# Side-chain preferences of an antibody Fv against a Corynebacterium FeoA domain

The surface that this antibody Fv covers on its target, a FeoA domain protein from Corynebacterium, comprises one face of a helix, the neighbouring strands and their loops. It presents hydrophobic side chains, exposed backbone and several charged groups. All structures and binding effects described here are inferred by computation, not observed.

Target: MPHSDQMLTSVSIGQRCVLADINTEKLNEATRRRLAELGFRPGITVTITQKINSGGRVVKIGSTRYAIDGPTARQLHVNPIPA

Starting Fv: VH: QVQLVQSGAEVKKPGSSVKVSCKASGGSIKKYLSSWVRQAPGQGLEWMGWILPKFDILNYAQKFQGRVIITADESSNTAYMELNSLKSEDTAVYYCAKGEIEDGFYILDGRDREGEIWGQGTMVTVSS VL: DIVLTQTPLSLPVSLGDQASISCRSSQSLLDSNGNSNLHWYLQKPGQSPKLLIYKASNRKSGVPDRFSGSGSGTDFTLKISRVEAEDLGVYFCSQDRFSLQVTFGAGTKLELK

Predicted structure:
């Protein structure tokens, strides 16, 4: 079956997701490297905890929270995890 | 380099409010997390809250929720902390501190501290 | 509530001594990236706090190498290999592992015998 992934920016607060892909074409090298070093890789579980202006998100990965701006959040594609 | 200059000492009556300013001499306030910490005479440090203007995130310590207002004004490159309904226990030196943030995303729990700077402190005395 | 407990509260020394200060956290400060989010500050009389060590063991630029931090999780130590006069003051540990509950230890006063 084809993937039905969606941008991180289209996911509801509280929804658990699995990171499916990162659109590296739209991210500068430094941001790509930082994301990889912090463990943002396909297969991780991400939870949206807050929406912020301009499409930004606060996410939780494990026990650590991150604030992600809108342009970056639109490049993170996820698959929702059923509750 | 970048310096934080806080407003001058204040003497206040119980029940009144104080608003302390923290002006950065360079950089953009949108590129900083601004934090407020106080220290009563002879006591330790107590975190009051922080603001992250780039992401519109604001967090207050539970003890101060309802009495503290933290704001940032980009046009004057100044952060503010206002404390309402002052009591004698609020007599303290109030510090602002700033940490730089990165473009794209920011680690809220366990941020980088290498560029952290502090203001000189503002003494607020609450007495009748 | 994350409580940081510092020991000792007062540490009398002679110049040139080694000094060691402990900070214990009521909960683990280890994050998913392997960093322990415990920081050390020095506050000299009449001055604002100055960051010395961040994330347990990283010296801030400009801090002399006689300062070293160690520990992980819940137990942390700050060491000064040879105390100098400018090192006297109050040392605080602080944690921001849980950024909605930033806390400080009570402080350790490093003072001359």
């Amino acid at each position: 079956m084809p993937h039905s992934d969606q941008m991180l920016t289209s996911v509801s607060i509280g929804q658990r997701c699995v990171l499916a892909d990162i659109n590296t074409e739209k991210l500068n090298e430094a941001t790509r490297r930082r994301l990889a070093e912090l463990g943002f890789r396909p297969g991780i579980t991400v939870t949206i905890t807050q929406k912020i202006n301009s499409g930004g998100r606060v996410v939780k990965i494990g026990s650590t929270r991150y604030a992600i701006d809108g342009p970056t959040a639109r490049q993170l594609h996820v698959n929702p995890i059923p509750a | 380099q970048v310096q934080l200059v806080q407003s001058g000492a204040e003497v206040k009556k119980p029940g009144s409010s104080v608003k302390v300013s923290c002006k950065a001499s360079g950089g953009s306030i949108k590129k900083y997390l601004s934090s407020w910490v106080r220290q009563a005479p002879g006591q330790g440090l107590e975190w009051m809250g922080w603001i992250l203007p780039k992401f519109d995130i604001l967090n207050y310590a539970q003890k101060f929720q309802g009495r503290v207002i933290i704001t940032a004004d980009e046009s004057s490159n100044t952060a503010y902390m206002e404390l309402n309904s002052l009591k004698s226990e609020d007599t303290a030196v109030y510090y602002c501190a700033k940490g730089e943030i990165e473009d794209g995303f920011y680690i809220l729990d366990g941020r980088d501290r290498e560029g952290e700077i502090w203001g000189q402190g503002t003494m607020v005395t609450v007495s009748s | 509530d994350i409580v940081l407990t510092q020991t000792p509260l007062s540490l009398p020394v002679s110049l040139g001594d080694q000094a060691s200060i402990s900070c214990r956290s009521s909960q683990s400060l280890l994050d998913s990236n392997g960093n322990s989010n415990l920081h050390w500050y020095l506050q000299k009389p009449g001055q604002s706090p100055k960051l010395l060590i961040y994330k347990a063991s990283n010296r801030k630029s400009g801090v002399p190498d006689r300062f070293s931090g160690s520990g992980s999780g819940t137990d942390f130590t700050l060491k000064i290999s040879r105390v100098e006069a400018e090192d006297l003051g109050v040392y605080f540990c602080s944690q921001d592992r849980f950024s909605l509950q930033v806390t400080f230890g009570a402080g350790t006063k490093l003072e001359l015998k």

Binder residues carry H: for the heavy chain or L: for the light chain, and target residues have no prefix. Numbering is sequential along each chain. Every variant is built on, and compared with, the best design so far, called the incumbent.

Initially, CDR-H3 forms backbone hydrogen bonds with R65, A67 and D69 and sets H:F105 between helix and strand. CDR-H2 covers I52 and N53, while the light chain meets S63, T64 and Y66.

## Variant 1

Should H:Y106I and H:D109Y be adopted, the target is predicted to be held far more weakly. The original residues hydrogen-bond to the backbone of A67 and R65, respectively. The variant cannot be placed reliably on the target, so its contacts offer no explanation.

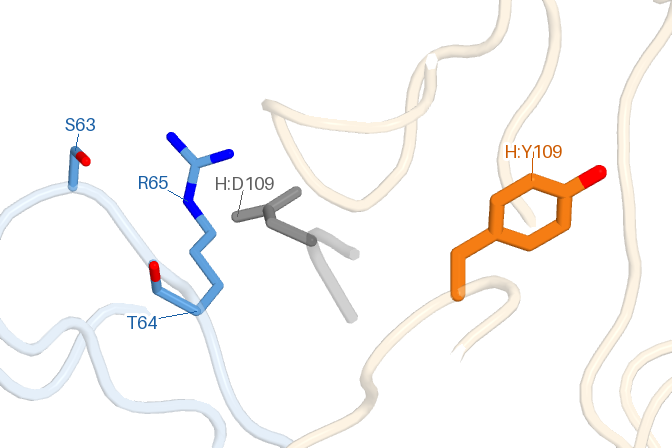
H:D109Y near S63, T64 and R65, overlaid on the earlier pose, with the old side chain gray, the new one orange and target residues blue. The close-ups each come from a single predicted structure, whose polar contacts are dashed; only those that persist from model to model count as bonds in the text.

## Variant 2

The binder is changed by H:F105I and H:I107P, and a large enhancement of predicted binding follows. H:I105 keeps the phenylalanine's packing against R34, L35, L38, Y66 and I68 and also reaches F40, while H:P107 still rests on L38 and Y66. Some contacts lapse, including hydrogen bonds to R34, N53 and R65. The branched side chain may fit the hydrophobic patch better, or proline may stiffen the loop favorably. Both swaps enter the new incumbent.

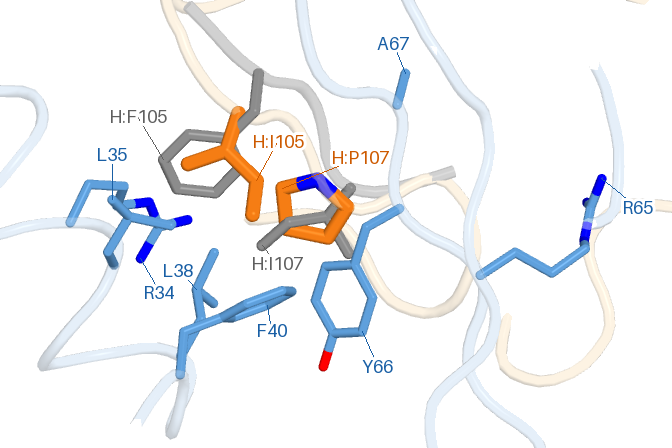
H:F105I and H:I107P among R34, L35, L38, F40 and Y66.

## Variant 3

For H:I57D with H:D109Q, the computed verdict is a large loss in affinity. H:D57 gives up the isoleucine's packing on I52 and only grazes Q50. H:Q109 keeps a hydrogen bond to the R65 backbone but, being neutral, loses the salt bridge. Either loss could be responsible.

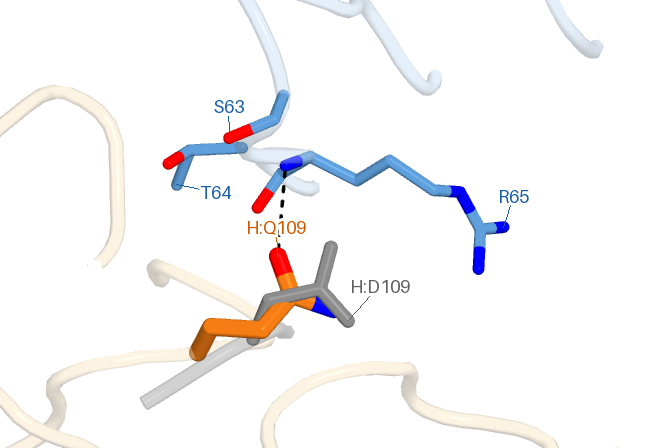
H:D109Q beside S63, T64 and R65.

## Variant 4

After H:F55W, H:Y106H and L:R97S, predicted affinity falls far below the incumbent's. Beforehand, H:F55 lies against I52, A67 and D69, H:Y106 pairs with the A67 backbone, and L:R97 hydrogen-bonds to S63. No trustworthy complex emerges afterwards, leaving the cause unresolved.

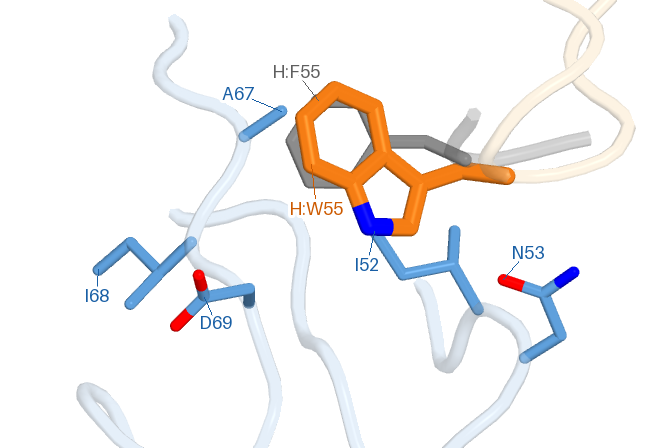
H:F55W overlaid on the earlier pose, near I52, A67 and D69.

## Variant 5

The form bearing H:F55I, H:G104M and L:S32Y is modelled to grip about as tightly as the incumbent, which stays. H:I55 retains I52 but loses A67 and D69. Methionine adds packing on A30 and T31, and L:Y32 reaches G39, I61 and Y66, where serine made little contact. These gains may offset the losses.

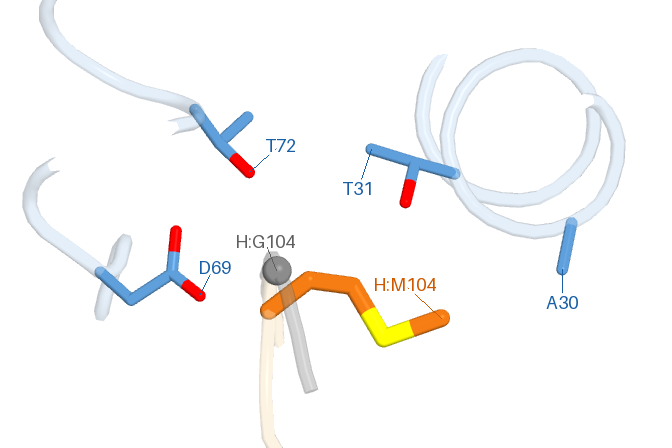
H:G104M with A30, T31 and D69.

## Variant 6

Adopting H:D56V and H:L108F is expected to loosen the hold on the target. Valine preserves packing on N53, but phenylalanine loses the leucine's contact with V58, and adjacent H:D109 disengages from R65. The bulkier ring plausibly disturbs this end of the loop.

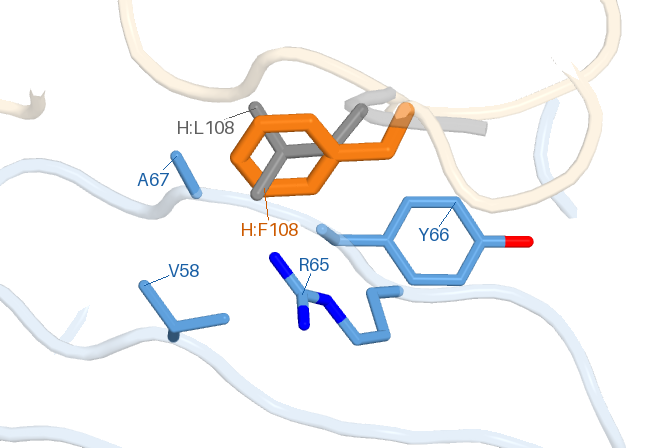
H:L108F with V58, R65, Y66 and A67.

## Variant 7

The swaps are H:F55L and H:G104L, and the predicted consequence is severely impaired binding. H:L55 no longer reaches I52, while H:L104 trades one hydrogen bond to D69 for packing. The salt bridge to R34 passes from H:E102 to H:D103, suggesting a shift in the loop that may be costly.

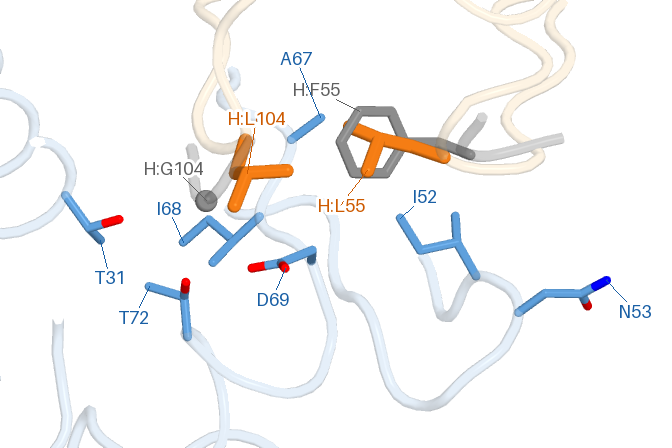
H:F55L and H:G104L near T31, I52, A67 and D69.

## Variant 8

The calculations on H:E102W, H:L108Q and L:S32Y point to a steep drop in affinity. Tryptophan reaches L38 but forfeits the salt bridge to R34. Glutamine engages only R65, abandoning V58, Y66 and A67, while L:Y32 settles on I61. A polar side chain probably suits the leucine's largely hydrophobic site poorly, although its effect is not isolated.

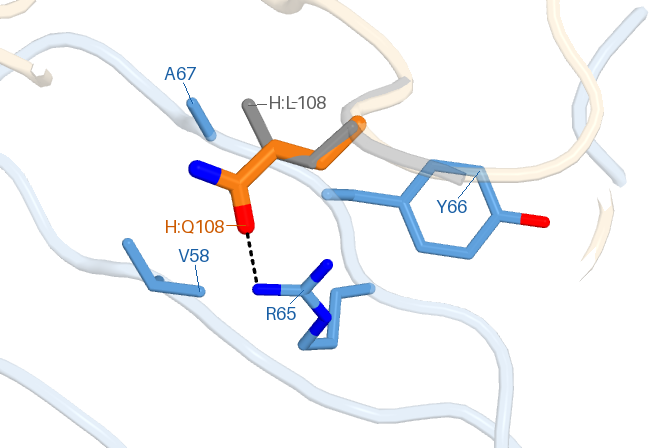
H:L108Q near V58, R65, Y66 and A67.

## Variant 9

After H:K54Y and H:Y106W, computed affinity is roughly level with the incumbent's, and neither swap is kept. H:Y54 hydrogen-bonds to and packs against D69, which lysine only brushed, without evident net benefit. H:W106 preserves the bond to A67, a backbone interaction that either aromatic residue can supply.

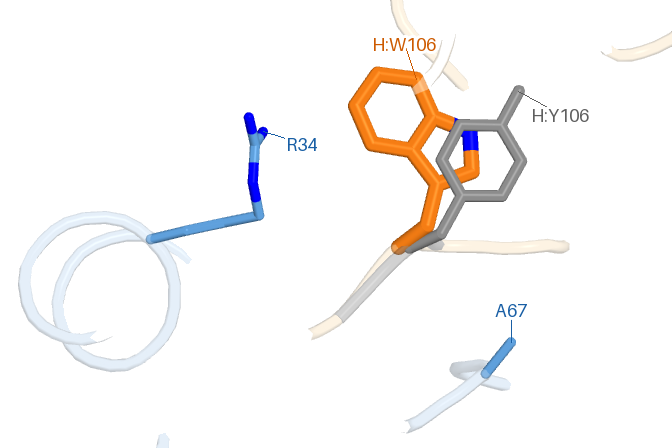
H:Y106W with R34 and A67.

## Variant 10

The Fv carrying H:K54S, H:I105V and L:R97H is predicted to bind about equally well, leaving the incumbent in place. Valine loses Y66 and I68 but still touches R34, L35, L38 and F40, which may be the essential part of the patch. H:S54 and L:H97 make no lasting contact, so the arginine's hydrogen bonds to S63 appear dispensable here.

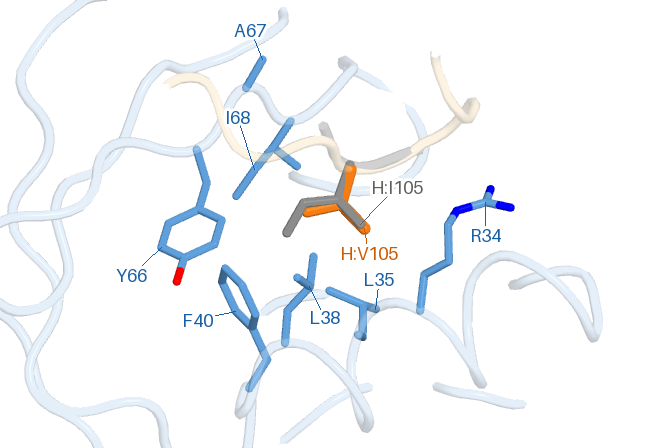
H:I105V among L35, L38, F40, Y66 and I68.

## Variant 11

If H:E102D, H:D103I and H:D109G are introduced, the modelled hold becomes much weaker. H:D102 preserves the salt bridge to R34, and H:I103 gains packing on A30. Glycine, however, surrenders nearly all contact with T64 and R65, and H:L108 leaves V58. Loss of this anchorage is a likely contributor.

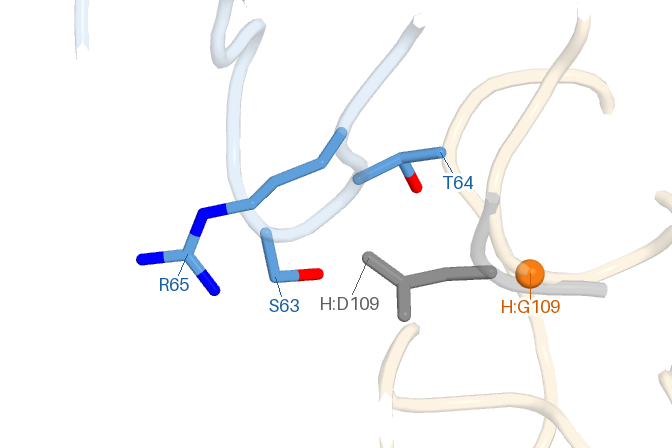
H:D109G beside S63, T64 and R65.

## Variant 12

The binder receives H:F55L, L:D31Y and L:N33D, with heavy impairment of predicted binding as the result. H:L55 keeps only I52, losing A67 and D69. L:Y31 gains packing on T64, whereas L:D33 loses faint contacts with L38 and Y66. Reduced packing, or a new charge near hydrophobic surface, could explain the decline.

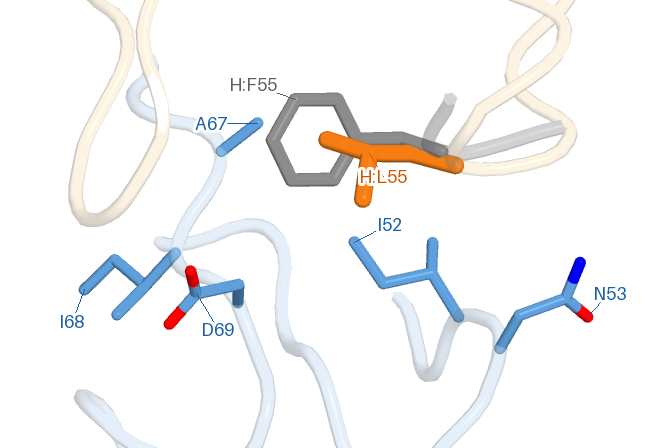
H:F55L near I52, A67 and D69.

## Variant 13

The forecast for H:P107A, H:R111L and L:Q101V is lower affinity. Alanine keeps Y66 but loses L38, and neighbouring H:L108 slips from V58 and Y66. This is consistent with proline organizing the loop, although the other swaps, at positions without stable target contact, could act indirectly.

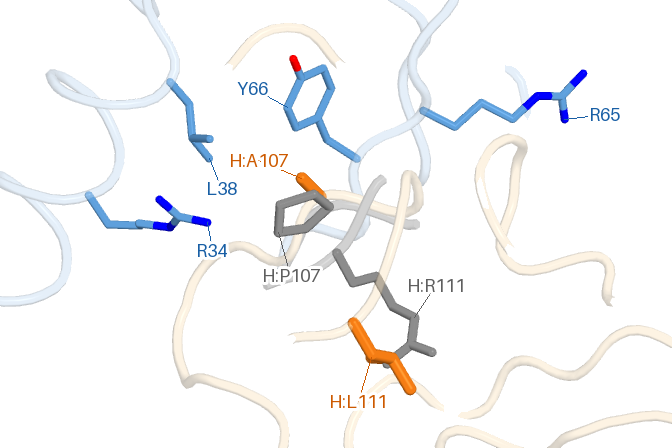
H:P107A and H:R111L with R34, L38, R65 and Y66.

## Variant 14

After H:E102R, H:D103G and L:V102T, the binder shows a predicted gain in affinity and becomes the incumbent. H:R102 exchanges the glutamate's salt bridge to R34 for one to E37, while still packing on R34 despite their like charges. H:G103, like the aspartate, makes little contact, but its flexibility may help H:G104 redirect a hydrogen bond from D69 to T31. L:T102 stays clear of the target. The new charge pairing is a plausible, though unisolated, source of the gain.

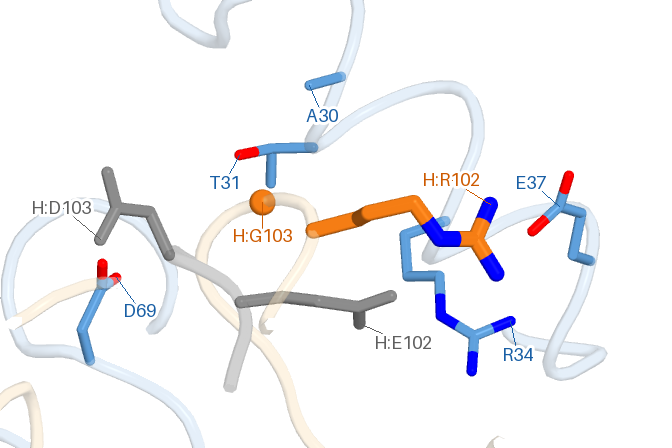
H:E102R and H:D103G near T31, R34 and E37.

## Variant 15

The form with H:D56Y, H:D109Y and L:D31T is expected to grip less tightly than the new incumbent. Both tyrosines preserve packing but shed polar interactions: the hydrogen bond to N53, and the hydrogen bond and salt bridge to R65. L:T31 remains peripheral, and light-chain bonds to S63 and Y66 disappear. Packing alone seems an inadequate substitute.

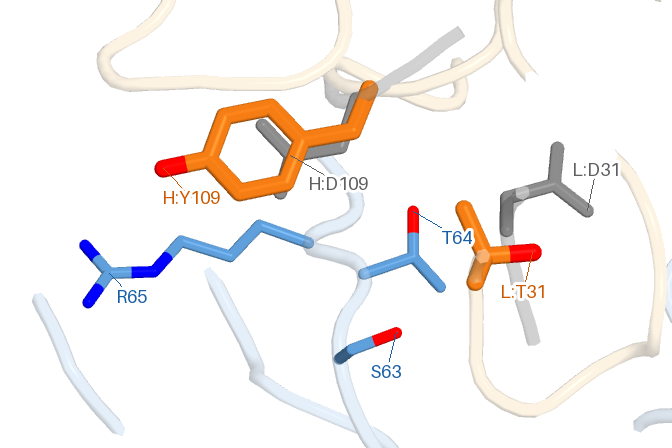
H:D109Y and L:D31T beside S63, T64 and R65.

## Variant 16

Should H:Y106W and H:D112G be made, far weaker binding is predicted. Tryptophan again keeps the backbone bond to A67, while glycine removes the salt bridge between H:D112 and R34. Because H:Y106W is tolerated in variant 9, albeit in another background, suspicion falls on losing the aspartate, which may balance the adjacent positive charges of R34 and H:R102.

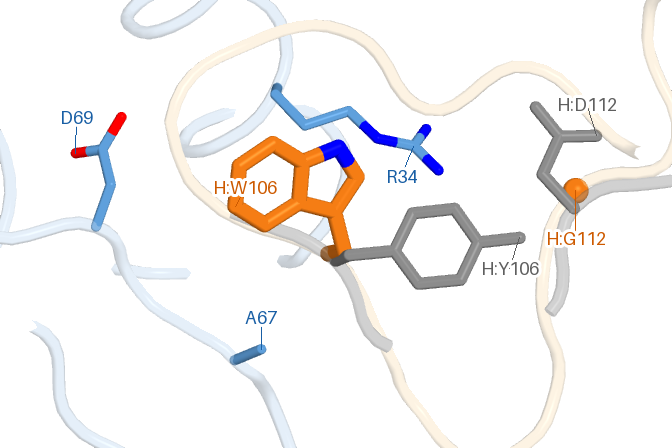
H:Y106W and H:D112G with R34, A67 and D69.

## Variant 17

The light chain is altered by L:S32N and L:F98Y, with essentially no net effect on computed binding, so the incumbent stands. Asparagine replaces the serine's hydrogen bonds to S63 and T64 with one to the I61 backbone, and neither aromatic residue at L:98 engages the target. This edge apparently accepts alternative bonding patterns.

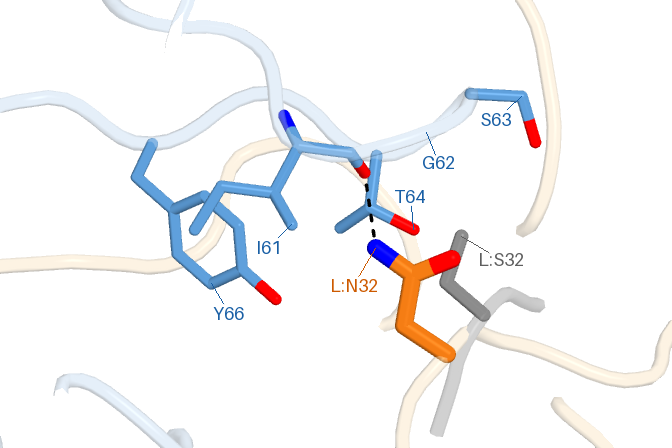
L:S32N near I61, S63 and T64.

## Variant 18

For H:F55L with L:S99D, the prediction is a loss in affinity. L:D99 turns a hydrogen bond to R65 into a salt bridge, but H:L55 loses the phenylalanine's packing on A67 and I68. All three variants containing H:F55L fare poorly, which implicates the leucine without isolating it.

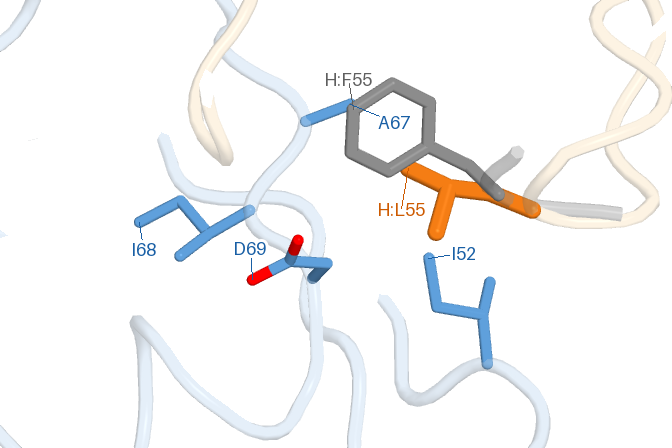
H:F55L with I52, A67, I68 and D69.

## The resulting design and the target's preferences

The best design overall is variant 14, predicted to bind far better than the starting Fv. It carries H:E102R, H:D103G, H:F105I, H:I107P and L:V102T.

Final Fv: VH: QVQLVQSGAEVKKPGSSVKVSCKASGGSIKKYLSSWVRQAPGQGLEWMGWILPKFDILNYAQKFQGRVIITADESSNTAYMELNSLKSEDTAVYYCAKGEIRGGIYPLDGRDREGEIWGQGTMVTVSS VL: DIVLTQTPLSLPVSLGDQASISCRSSQSLLDSNGNSNLHWYLQKPGQSPKLLIYKASNRKSGVPDRFSGSGSGTDFTLKISRVEAEDLGVYFCSQDRFSLQTTFGAGTKLELK

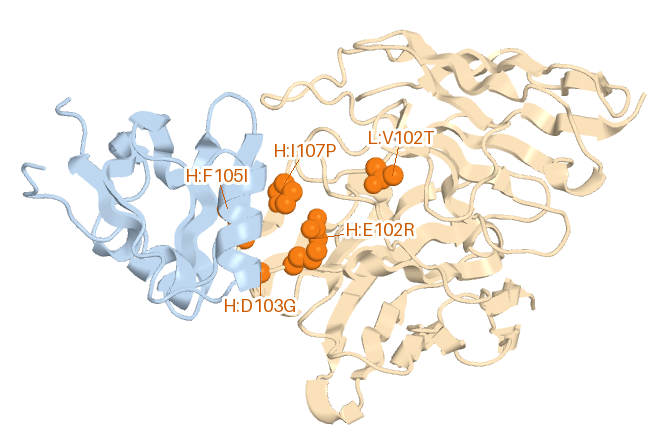
The final complex, with the target pale blue, the binder pale orange and side chains that differ from the start as orange spheres.

Since swaps always come in groups, preferences at single positions remain inferences. The predictions favor a CDR-H3 whose backbone pairs with D69, A67 and R65 through H:104, H:106 and H:108. Within it, they favor a branched aliphatic residue at H:105 against L35, L38 and F40, tyrosine or perhaps tryptophan at H:106, proline at H:107, and leucine at H:108 against V58. Around this core they favor complementary charges: aspartate at H:109 for R65, aspartate at H:112 for R34, and arginine at H:102 for E37, with glycine beside it. In CDR-H2, H:F55 and H:I57 supply hydrophobic cover for I52, while L:32 and L:97 appear more permissive.

Designs are predicted to fare better when they avoid removing the aspartates at H:109 and H:112, placing an aromatic or polar residue at H:108, or putting leucine at H:55.